# Redesigning a Helical Minibinder Against a PRD Domain

The target is a PRD domain-containing protein from *Erysipelothrix*. PRD domains are regulatory modules found in bacterial proteins that control the use of sugars. The binder is a 69-residue helical minibinder.

Target sequence: MEERLKVLRENNIIDQDVHDYCLNVYEGIIKREGLDSSAAEVLLTHLAMATQRIRNDDVVNAMDDFILDEIKMFADFERVQVLTTEILTDGVVEFPDSEMQFIWLHLSNVLRENGGDN

Starting binder sequence: QRRLSEEEFDRLFERAERYLQEGNATEEEVRELMDEFDEAAAASDPFTAAVYRTTFYYYAEILLFRVRQ

The two are predicted to dock like this:
């Protein structure tokens, strides 16, 4: 988990406070929820890169509707929404809806991989 | 469990990370990486492909920006 964030920091891809924010998400939310996995590593990598891109005024395109529909059909979609809100509450930037929806995507993958239970 | 497609995506991410750390990839090498990703994505279920595509595109955009510097 920490190694990929370290690579991004050491290569000046993300700022130090972005790096620290993502470690706090890992320690405070990911571990608490029992979601520590390779899928969570991908989520945190995405979170770090997205946060830095938003800080640099570099907004991405909206997600394709067919993927969004898949996310909304996920049985645990309400948990995805709650966790996403919690993750983004302490963020160092404000996430536009398009970036928030990509966090939904990654959390859906994490919850699918872990079965959603500890 | 996602075994074979996840392994292929992990190898592509590892290569993207090596290009980022080493800083010596050419635009052609980055495009080849992107083509290989597209092939892996086409061979995978759409949800899994979408998960890895979002993170991969961030790597690809950074790499393309750097090779043009």
């Amino acid at each position: 988990m920490e190694e990929r964030l370290k690579v991004l920091r050491e290569n000046n891809i993300i700022d130090q406070d972005v790096h620290d924010y993502c470690l706090n998400v890992y320690e405070g939310i990911i571990k608490r929820e029992g979601l520590d996995s390779s899928a969570a590593e991908v989520l945190l990598t995405h979170l770090a890169m997205a946060t830095q891109r938003i800080r640099n005024d570099d907004v991405v395109n909206a997600m394709d509707d067919f993927i969004l529909d898949e996310i909304k059909m996920f049985a645990d979609f309400e948990r995805v929404q709650v966790l996403t809100t919690e993750i983004l509450t302490d963020g160092v930037v404000e996430f536009p809806d398009s970036e928030m929806q990509f966090i939904w995507l990654h959390l859906s993958n994490v919850l699918r991989e872990n079965g959603g239970d500890n | 469990q996602r075994r074979l497609s996840e392994e292929e995506f992990d190898r592509l991410f590892e290569r993207a990370e090596r290009y980022l750390q080493e800083g010596n990839a050419t635009e052609e090498e980055v495009r080849e990486l992107m083509d290989e990703f597209d092939e892996a994505a086409a061979a995978s279920d759409p949800f899994t492909a979408a998960v890895y595509r979002t993170t991969f595109y961030y790597y690809a955009e950074i790499l393309l920006f750097r090779v043009r510097q």

Every structure and every effect described here was computed by a model; none was measured.

## The site

The target's site is built mainly from helices. R4, V7 and L8 lead into a loop containing N11 and I13. V42, T45, H46, M49 and R53 line a second helix, I67 and E70 a third, and F102, L105, H106, N109 and R112 a fourth. The surface is therefore largely greasy, with histidines and charged residues among the oily ones.

The starting binder met it with helices 1 and 3. On helix 1, L20 packed on the target's I13, F13 lay on V42, and E6 sat near E113, a residue of like charge. On helix 3, F47 covered L105 and its neighbors, A50 touched I67, and T54 and T55 each hydrogen-bonded to H106. Y58 and Y59 packed around M49, while R66 bonded to the backbone of N11. This design was the first reference.

## Y58P

In simulations of the complex with the target, the Y58P mutant was predicted to bind far more favorably than the reference, and it became the new reference. On helix 3, Y58 had packed on the target's H46, M49, A50 and R53; P58 made only light contact with M49 and R53. Elsewhere, the backbone of T54 gained a hydrogen bond to H46, Y59 reached L8 and E17 reached V7, while F13 lost V42. Perhaps the smaller side chain let its neighbors settle closer.

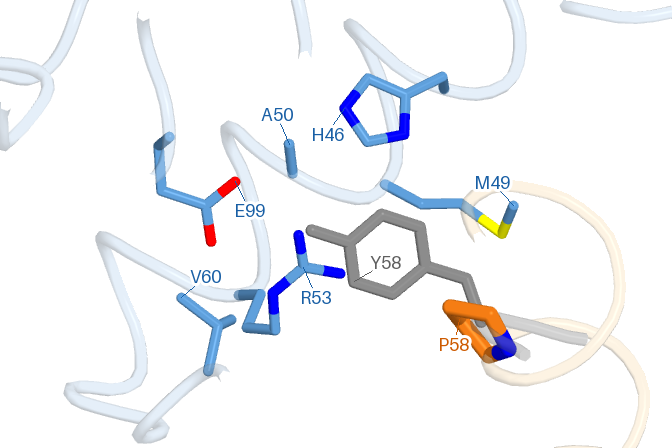
Y58P beside the target's H46, M49, A50 and R53, with the old side chain in gray, the new one in orange and the target in blue. These views use one predicted model apiece and draw its polar contacts as dashes; the text goes by what most predictions agree on, which may be fewer bonds.

## F13M/T54S

In terms of predicted binding, F13M/T54S was an improvement over the reference and was carried forward. On helix 1, neither F13 nor M13 held a steady target contact. On helix 3, S54 kept everything T54 had: packing on F102, a side-chain hydrogen bond to H106 and a backbone one to H46. T55 also came to pack on H46. Serine is smaller than threonine but keeps the hydroxyl, which may suit this tight spot; the pair was not separated, so neither mutation earns the credit.

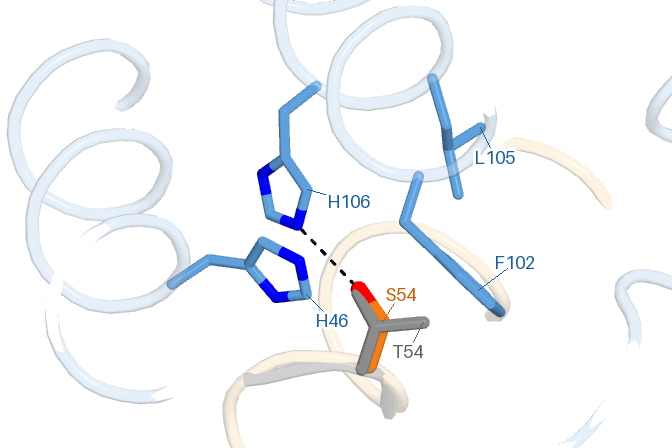
T54S beside the target's H46, F102, L105 and H106.

## T55V/P58A

With T55V/P58A adopted, the target was predicted to be held more weakly, so the reference stood. T55 had packed on V42, T45 and H46 and hydrogen-bonded to H106. V55 kept only T45 and H46. A58 packed on M49, but the backbone bond from S54 to H46 disappeared. Valine has no hydroxyl to replace the lost bond to H106, a likely part of the cost, although P58A may have contributed.

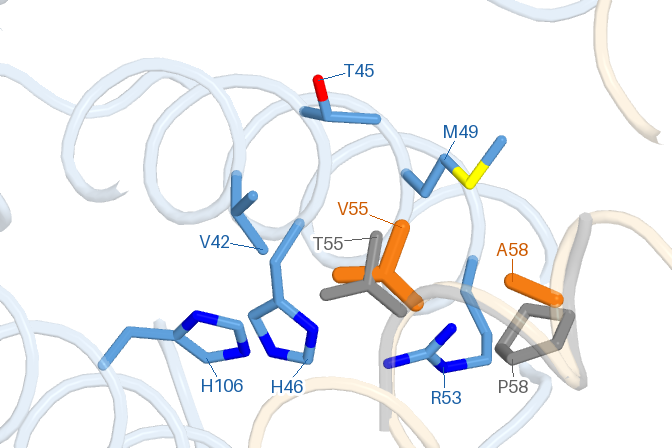
T55V and P58A beside the target's V42, T45, H46, M49, R53 and H106.

## L20N/P58D

In simulations of the complex, the L20N/P58D mutant was predicted to bind far less favorably than the reference, which was kept. L20 had packed on V7, N11 and I13; N20 only grazed V7 and N11. D58 gained a salt bridge with R53 and a hydrogen bond to H46, yet the binder shifted in its pose, and Q21 lost V7. Polar asparagine probably suited the greasy patch poorly, and the new polar contacts at D58 did not make up the difference.

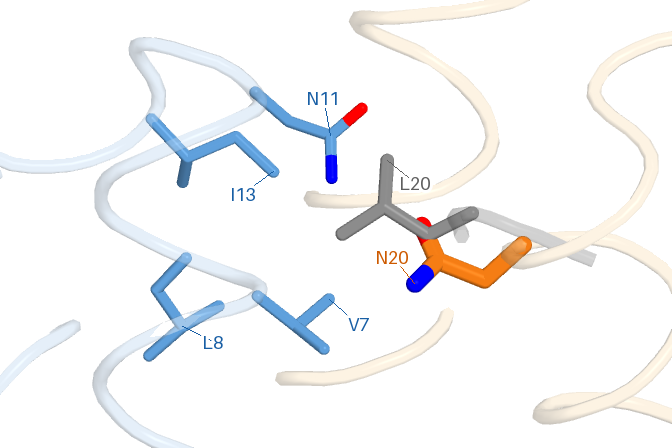
L20N beside the target's V7, L8, N11 and I13.

## L20I/I62M

In terms of predicted binding, L20I/I62M was a large step backward from the reference, which remained in place. I20 still packed on N11 and I13 but lost V7. M62, on helix 3, kept the contact with I13 that I62 had made, and T55 lost H46. Isoleucine is as greasy as leucine but branched differently, which may have cost the contact with V7. These small changes do not fully explain so large a drop.

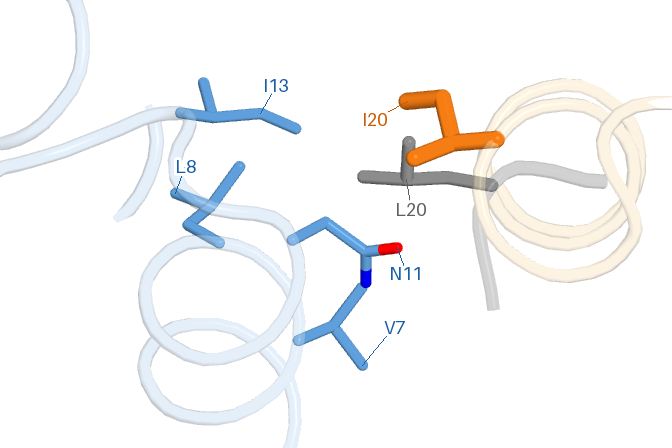
L20I beside the target's V7, L8, N11 and I13.

## S54Y/Y59H

With S54Y/Y59H adopted, the target was predicted to be held far more weakly, and the reference was unchanged. S54 had bonded to H46 and H106 and packed on F102, while Y59 had packed on L8, T45 and M49. The mutant's placement was too uncertain for its new contacts to be read. Tyrosine is much bulkier than serine, so crowding at position 54 is one plausible cause.

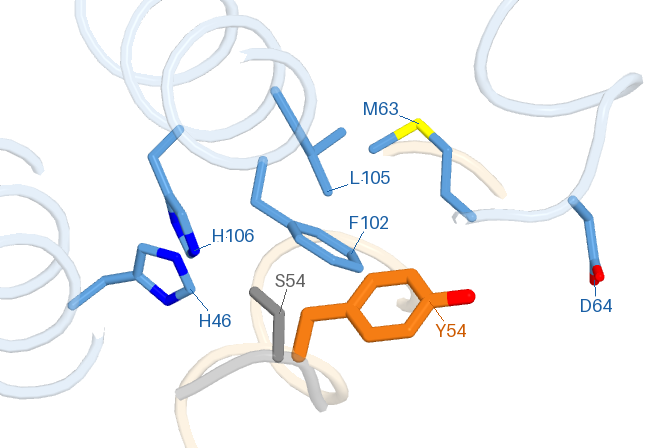
S54Y beside the target's H46, F102, L105 and H106.

## F47I

In simulations of the complex, the F47I mutant was predicted to bind less favorably than the reference, so F47 was retained. Near the start of helix 3, F47 had packed on L105, S108, N109 and R112. I47 turned up against I67 and E70 instead. Since this mutation stood alone, the predicted loss belongs to it: isoleucine, smaller and without an aromatic ring, seems unable to cover the same surface.

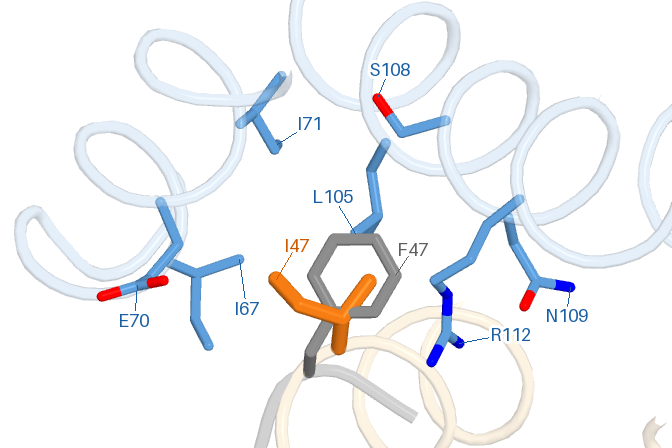
F47I beside the target's I67, E70, L105, S108, N109 and R112.

## L20F/P46K

In terms of predicted binding, L20F/P46K was a large step backward from the reference, which stayed. F20 packed on I13 alone, losing V7 and N11. K46 still packed on F66, as P46 had, and T55 lost H46. The bulkier phenylalanine may fit the space around L20 badly, though the lysine's charge beside F66 could also have mattered.

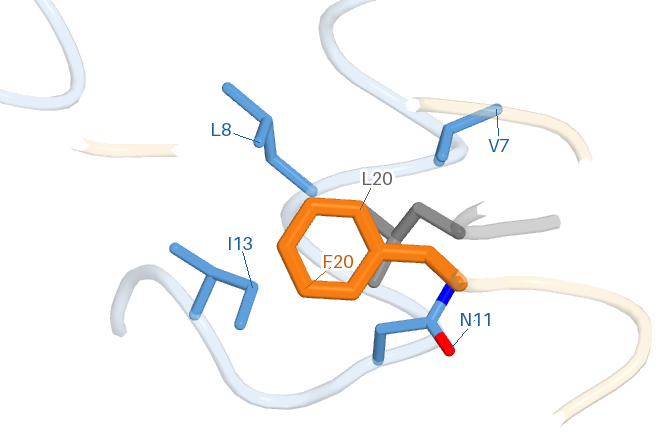
L20F beside the target's V7, L8, N11 and I13.

## Y59R

With Y59R adopted, the target was predicted to be held far more weakly, and Y59 was kept. Y59 had packed on L8, T45 and M49, a mostly greasy group. R59 could not be placed with confidence, so its contacts are unknown. As the only mutation, it bears the predicted loss; a positive charge probably sits poorly where an aromatic ring had been.

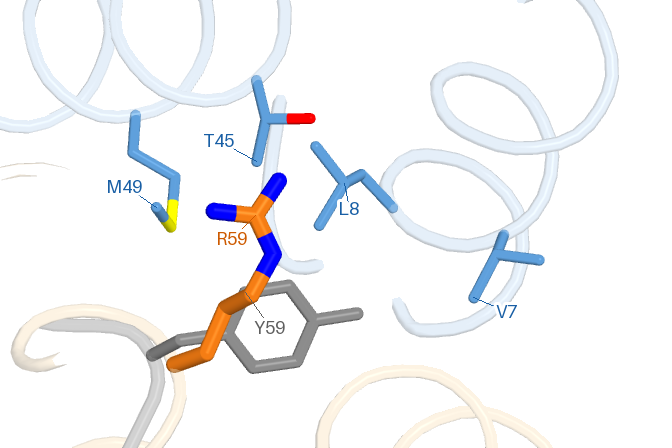
Y59R laid onto the earlier design's pose, beside the target's V7, L8, T45 and M49.

## L20Y/P46S

In simulations of the complex, the L20Y/P46S mutant was predicted to bind less favorably than the reference, which was not replaced. Y20 held N11 and I13 but lost V7. S46 touched F66 and I67 only lightly, where P46 had packed on F66. A50 gained L105, while I62 lost I13 and T55 lost H46. Tyrosine's extra size and polar hydroxyl may both have been unwelcome at position 20, but the share due to P46S is unknown.

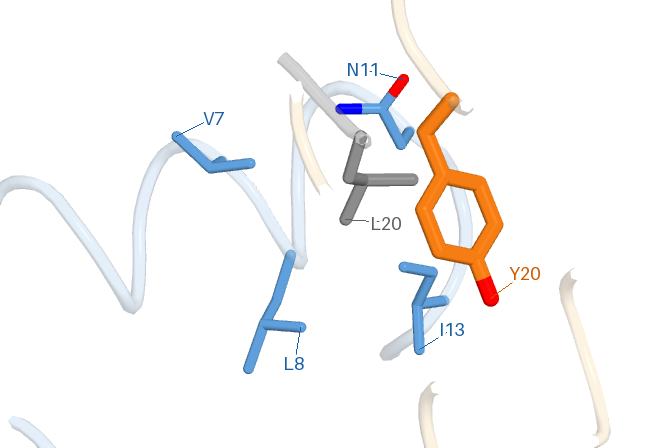
L20Y beside the target's V7, L8, N11 and I13.

## Q21W/S54E

In terms of predicted binding, Q21W/S54E was a large step backward from the reference, which held its place. On helix 1, W21 packed on V7 just as Q21 had. E54 kept F102 but lost the hydrogen bonds to H46 and H106, and T55 lost its contacts with the same two histidines. R66 gained a bond to N11. Glutamate is larger than serine and charged, which probably disturbed this close contact.

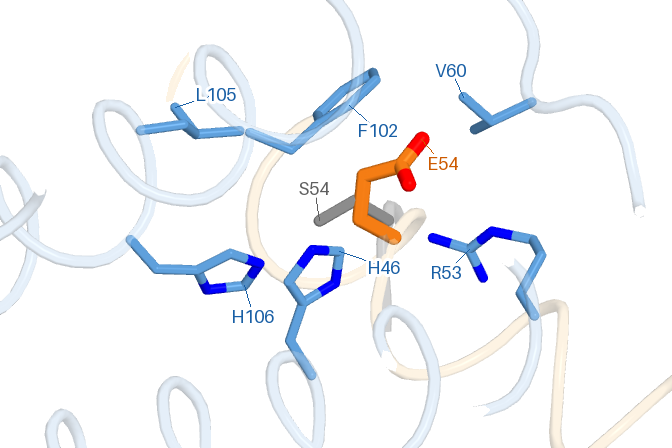
S54E beside the target's H46, F102, L105 and H106.

## S54T/P58Y

With S54T/P58Y adopted, the target was predicted to be held far more weakly, so S54 and P58 stayed. The pair restored the starting residues at both positions. T54 bonded to H46 and packed on F102 but lost H106; Y58 packed only on M49. T55 lost V42, H46 and its bond to H106. Both restored side chains are larger than those they replaced, so crowding is a reasonable inference, though the two effects remain tangled.

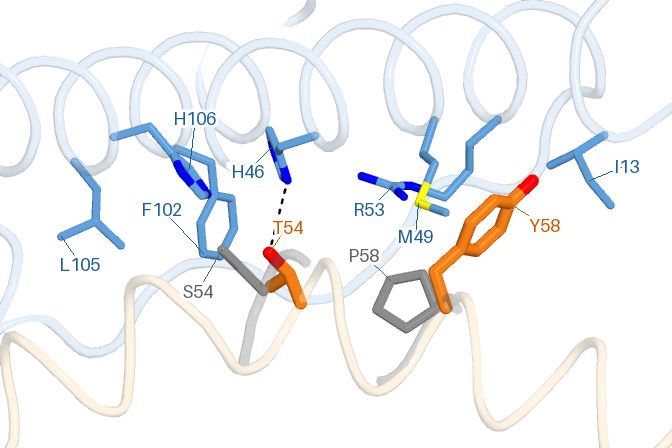
S54T and P58Y beside the target's H46, M49, R53, F102 and H106.

## A50L

In simulations of the complex, the A50L mutant was predicted to bind less favorably than the reference, and A50 was retained. A50 had packed on I67; L50 packed on I67, F102 and L105. Yet the S54 backbone lost its bond to H46, and T55 lost both H46 and its bond to H106. The larger side chain may have gained greasy contact by pushing its neighbors out of place.

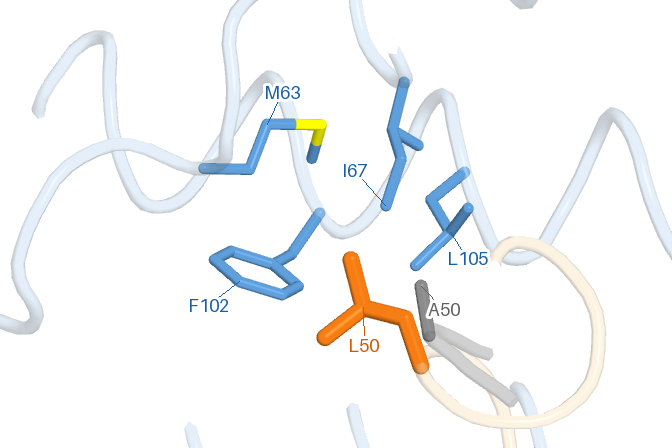
A50L beside the target's I67, F102 and L105.

## F47Y/S54F

In terms of predicted binding, F47Y/S54F was a large step backward from the reference, which was kept. Neither new side chain could be placed confidently, so the contacts offer no direct explanation. S54F put a large ring in place of a small hydroxyl-bearing residue, a plausible source of crowding, but F47Y cannot be ruled out.

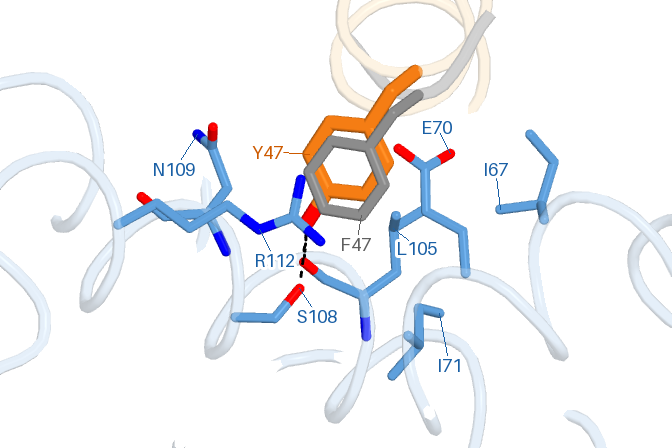
F47Y beside the target's I67, E70, L105, S108, N109 and R112.

## V51Q/R66M

With V51Q/R66M adopted, the target was predicted to be held far more weakly, and the reference stood. Q51 kept L105, N109 and the backbone bond to H106, and its side chain added hydrogen bonds to H106 and N109. M66, however, had no steady contact where R66 had bonded to the backbone of N11, and L20 lost I13. Methionine cannot replace arginine's polar contact, which may account for part of the loss.

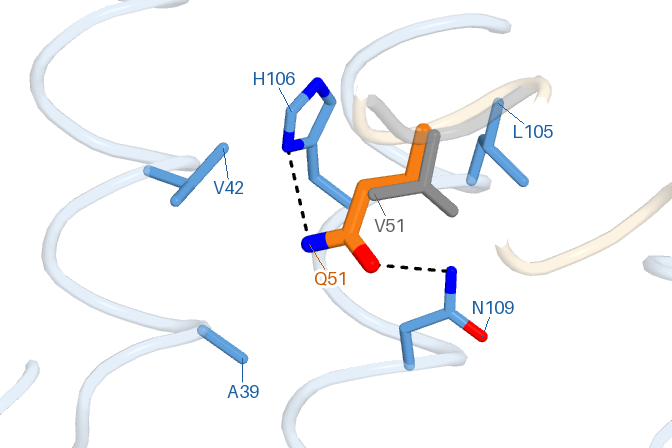
V51Q beside the target's V42, L105, H106 and N109.

## E6F/A16L

In simulations of the complex, the E6F/A16L mutant was predicted to bind more favorably than the reference and replaced it. E6 had lain against E113, a like charge. F6 packed instead on S38, E41 and V42. F9 also reached V42, and D10 formed a salt bridge with R4, though it lay near the like-charged E41. Y59 lost T45. Neither A16 nor L16 held a steady contact. Trading a repelled charge for a greasy ring is a sensible explanation, but A16L was not tested separately.

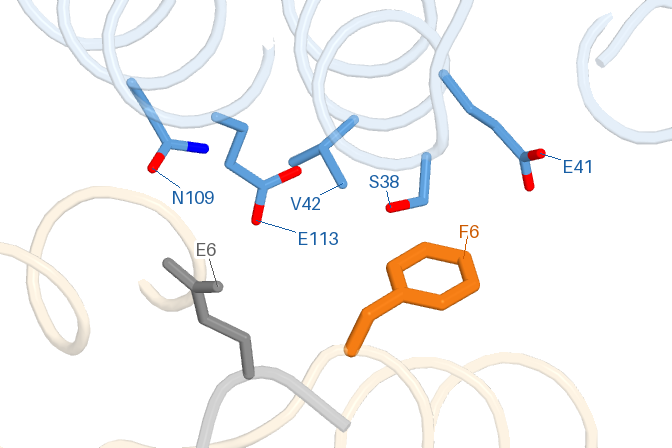
E6F beside the target's S38, E41, V42 and E113.

## F9E/F47Y

In terms of predicted binding, F9E/F47Y was a large step backward from the reference, which was retained. E9 barely met V42, where F9 had packed, and F6 and Y52 lost V42 too. Y47 kept L105, S108, N109 and R112 and added hydrogen bonds to S108 and to the backbones of L105 and N109. A charged glutamate probably suits V42 poorly; the new bonds at Y47 did not rescue the pair.

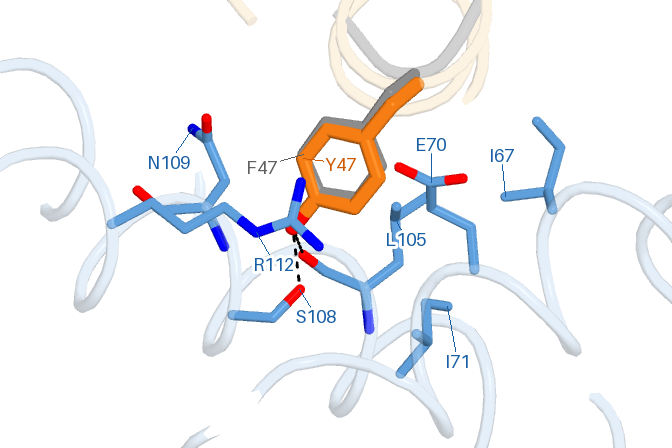
F47Y beside the target's E70, L105, S108, N109 and R112.

## The final design

The best design overall was the E6F/A16L mutant, which also carried F13M, T54S and Y58P. It was predicted to bind far more favorably than the starting design.

Final binder sequence: QRRLSFEEFDRLMERLERYLQEGNATEEEVRELMDEFDEAAAASDPFTAAVYRSTFYPYAEILLFRVRQ

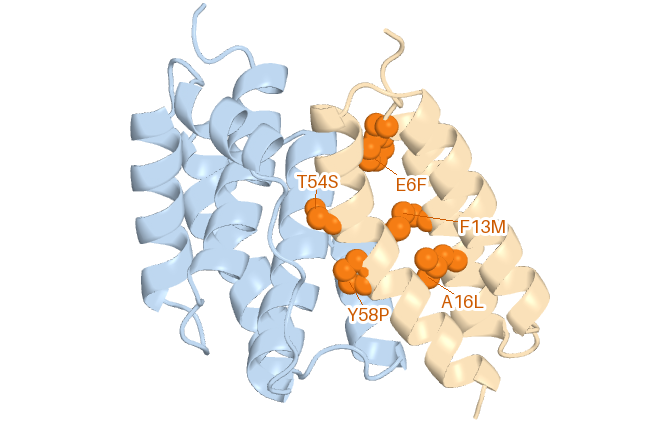
The whole final complex, with the target in pale blue, the binder in pale orange and the changed side chains as orange spheres.

## What this target wants from a binder

The predictions favor a greasy helix 1 face: phenylalanine at 6 and 9 against V42, and leucine at 20 against N11 and I13. The evidence at all three comes from paired mutations. Asparagine, isoleucine, phenylalanine and tyrosine at 20 each accompanied a predicted loss.

On helix 3, they favor phenylalanine at 47 over L105 and R112, and an aromatic tyrosine at 59; F47I and Y59R were each predicted to weaken binding alone. Small residues are favored at 50, where leucine alone brought a predicted loss, and at 54, where serine bonds to H46 and H106. Every larger residue tried in place of that serine accompanied a large predicted loss, always in a pair. Threonine at 55 and arginine at 66 appear worth keeping for their hydrogen bonds, with less certainty. Proline at 58 has the clearest support, having brought a large predicted gain by itself.

What to avoid, on these predictions, is bulk beside the histidines, charge on the greasy patches, and the assumption that added contacts guarantee a gain: A50L, L20N/P58D and V51Q/R66M all gained some and still fell behind.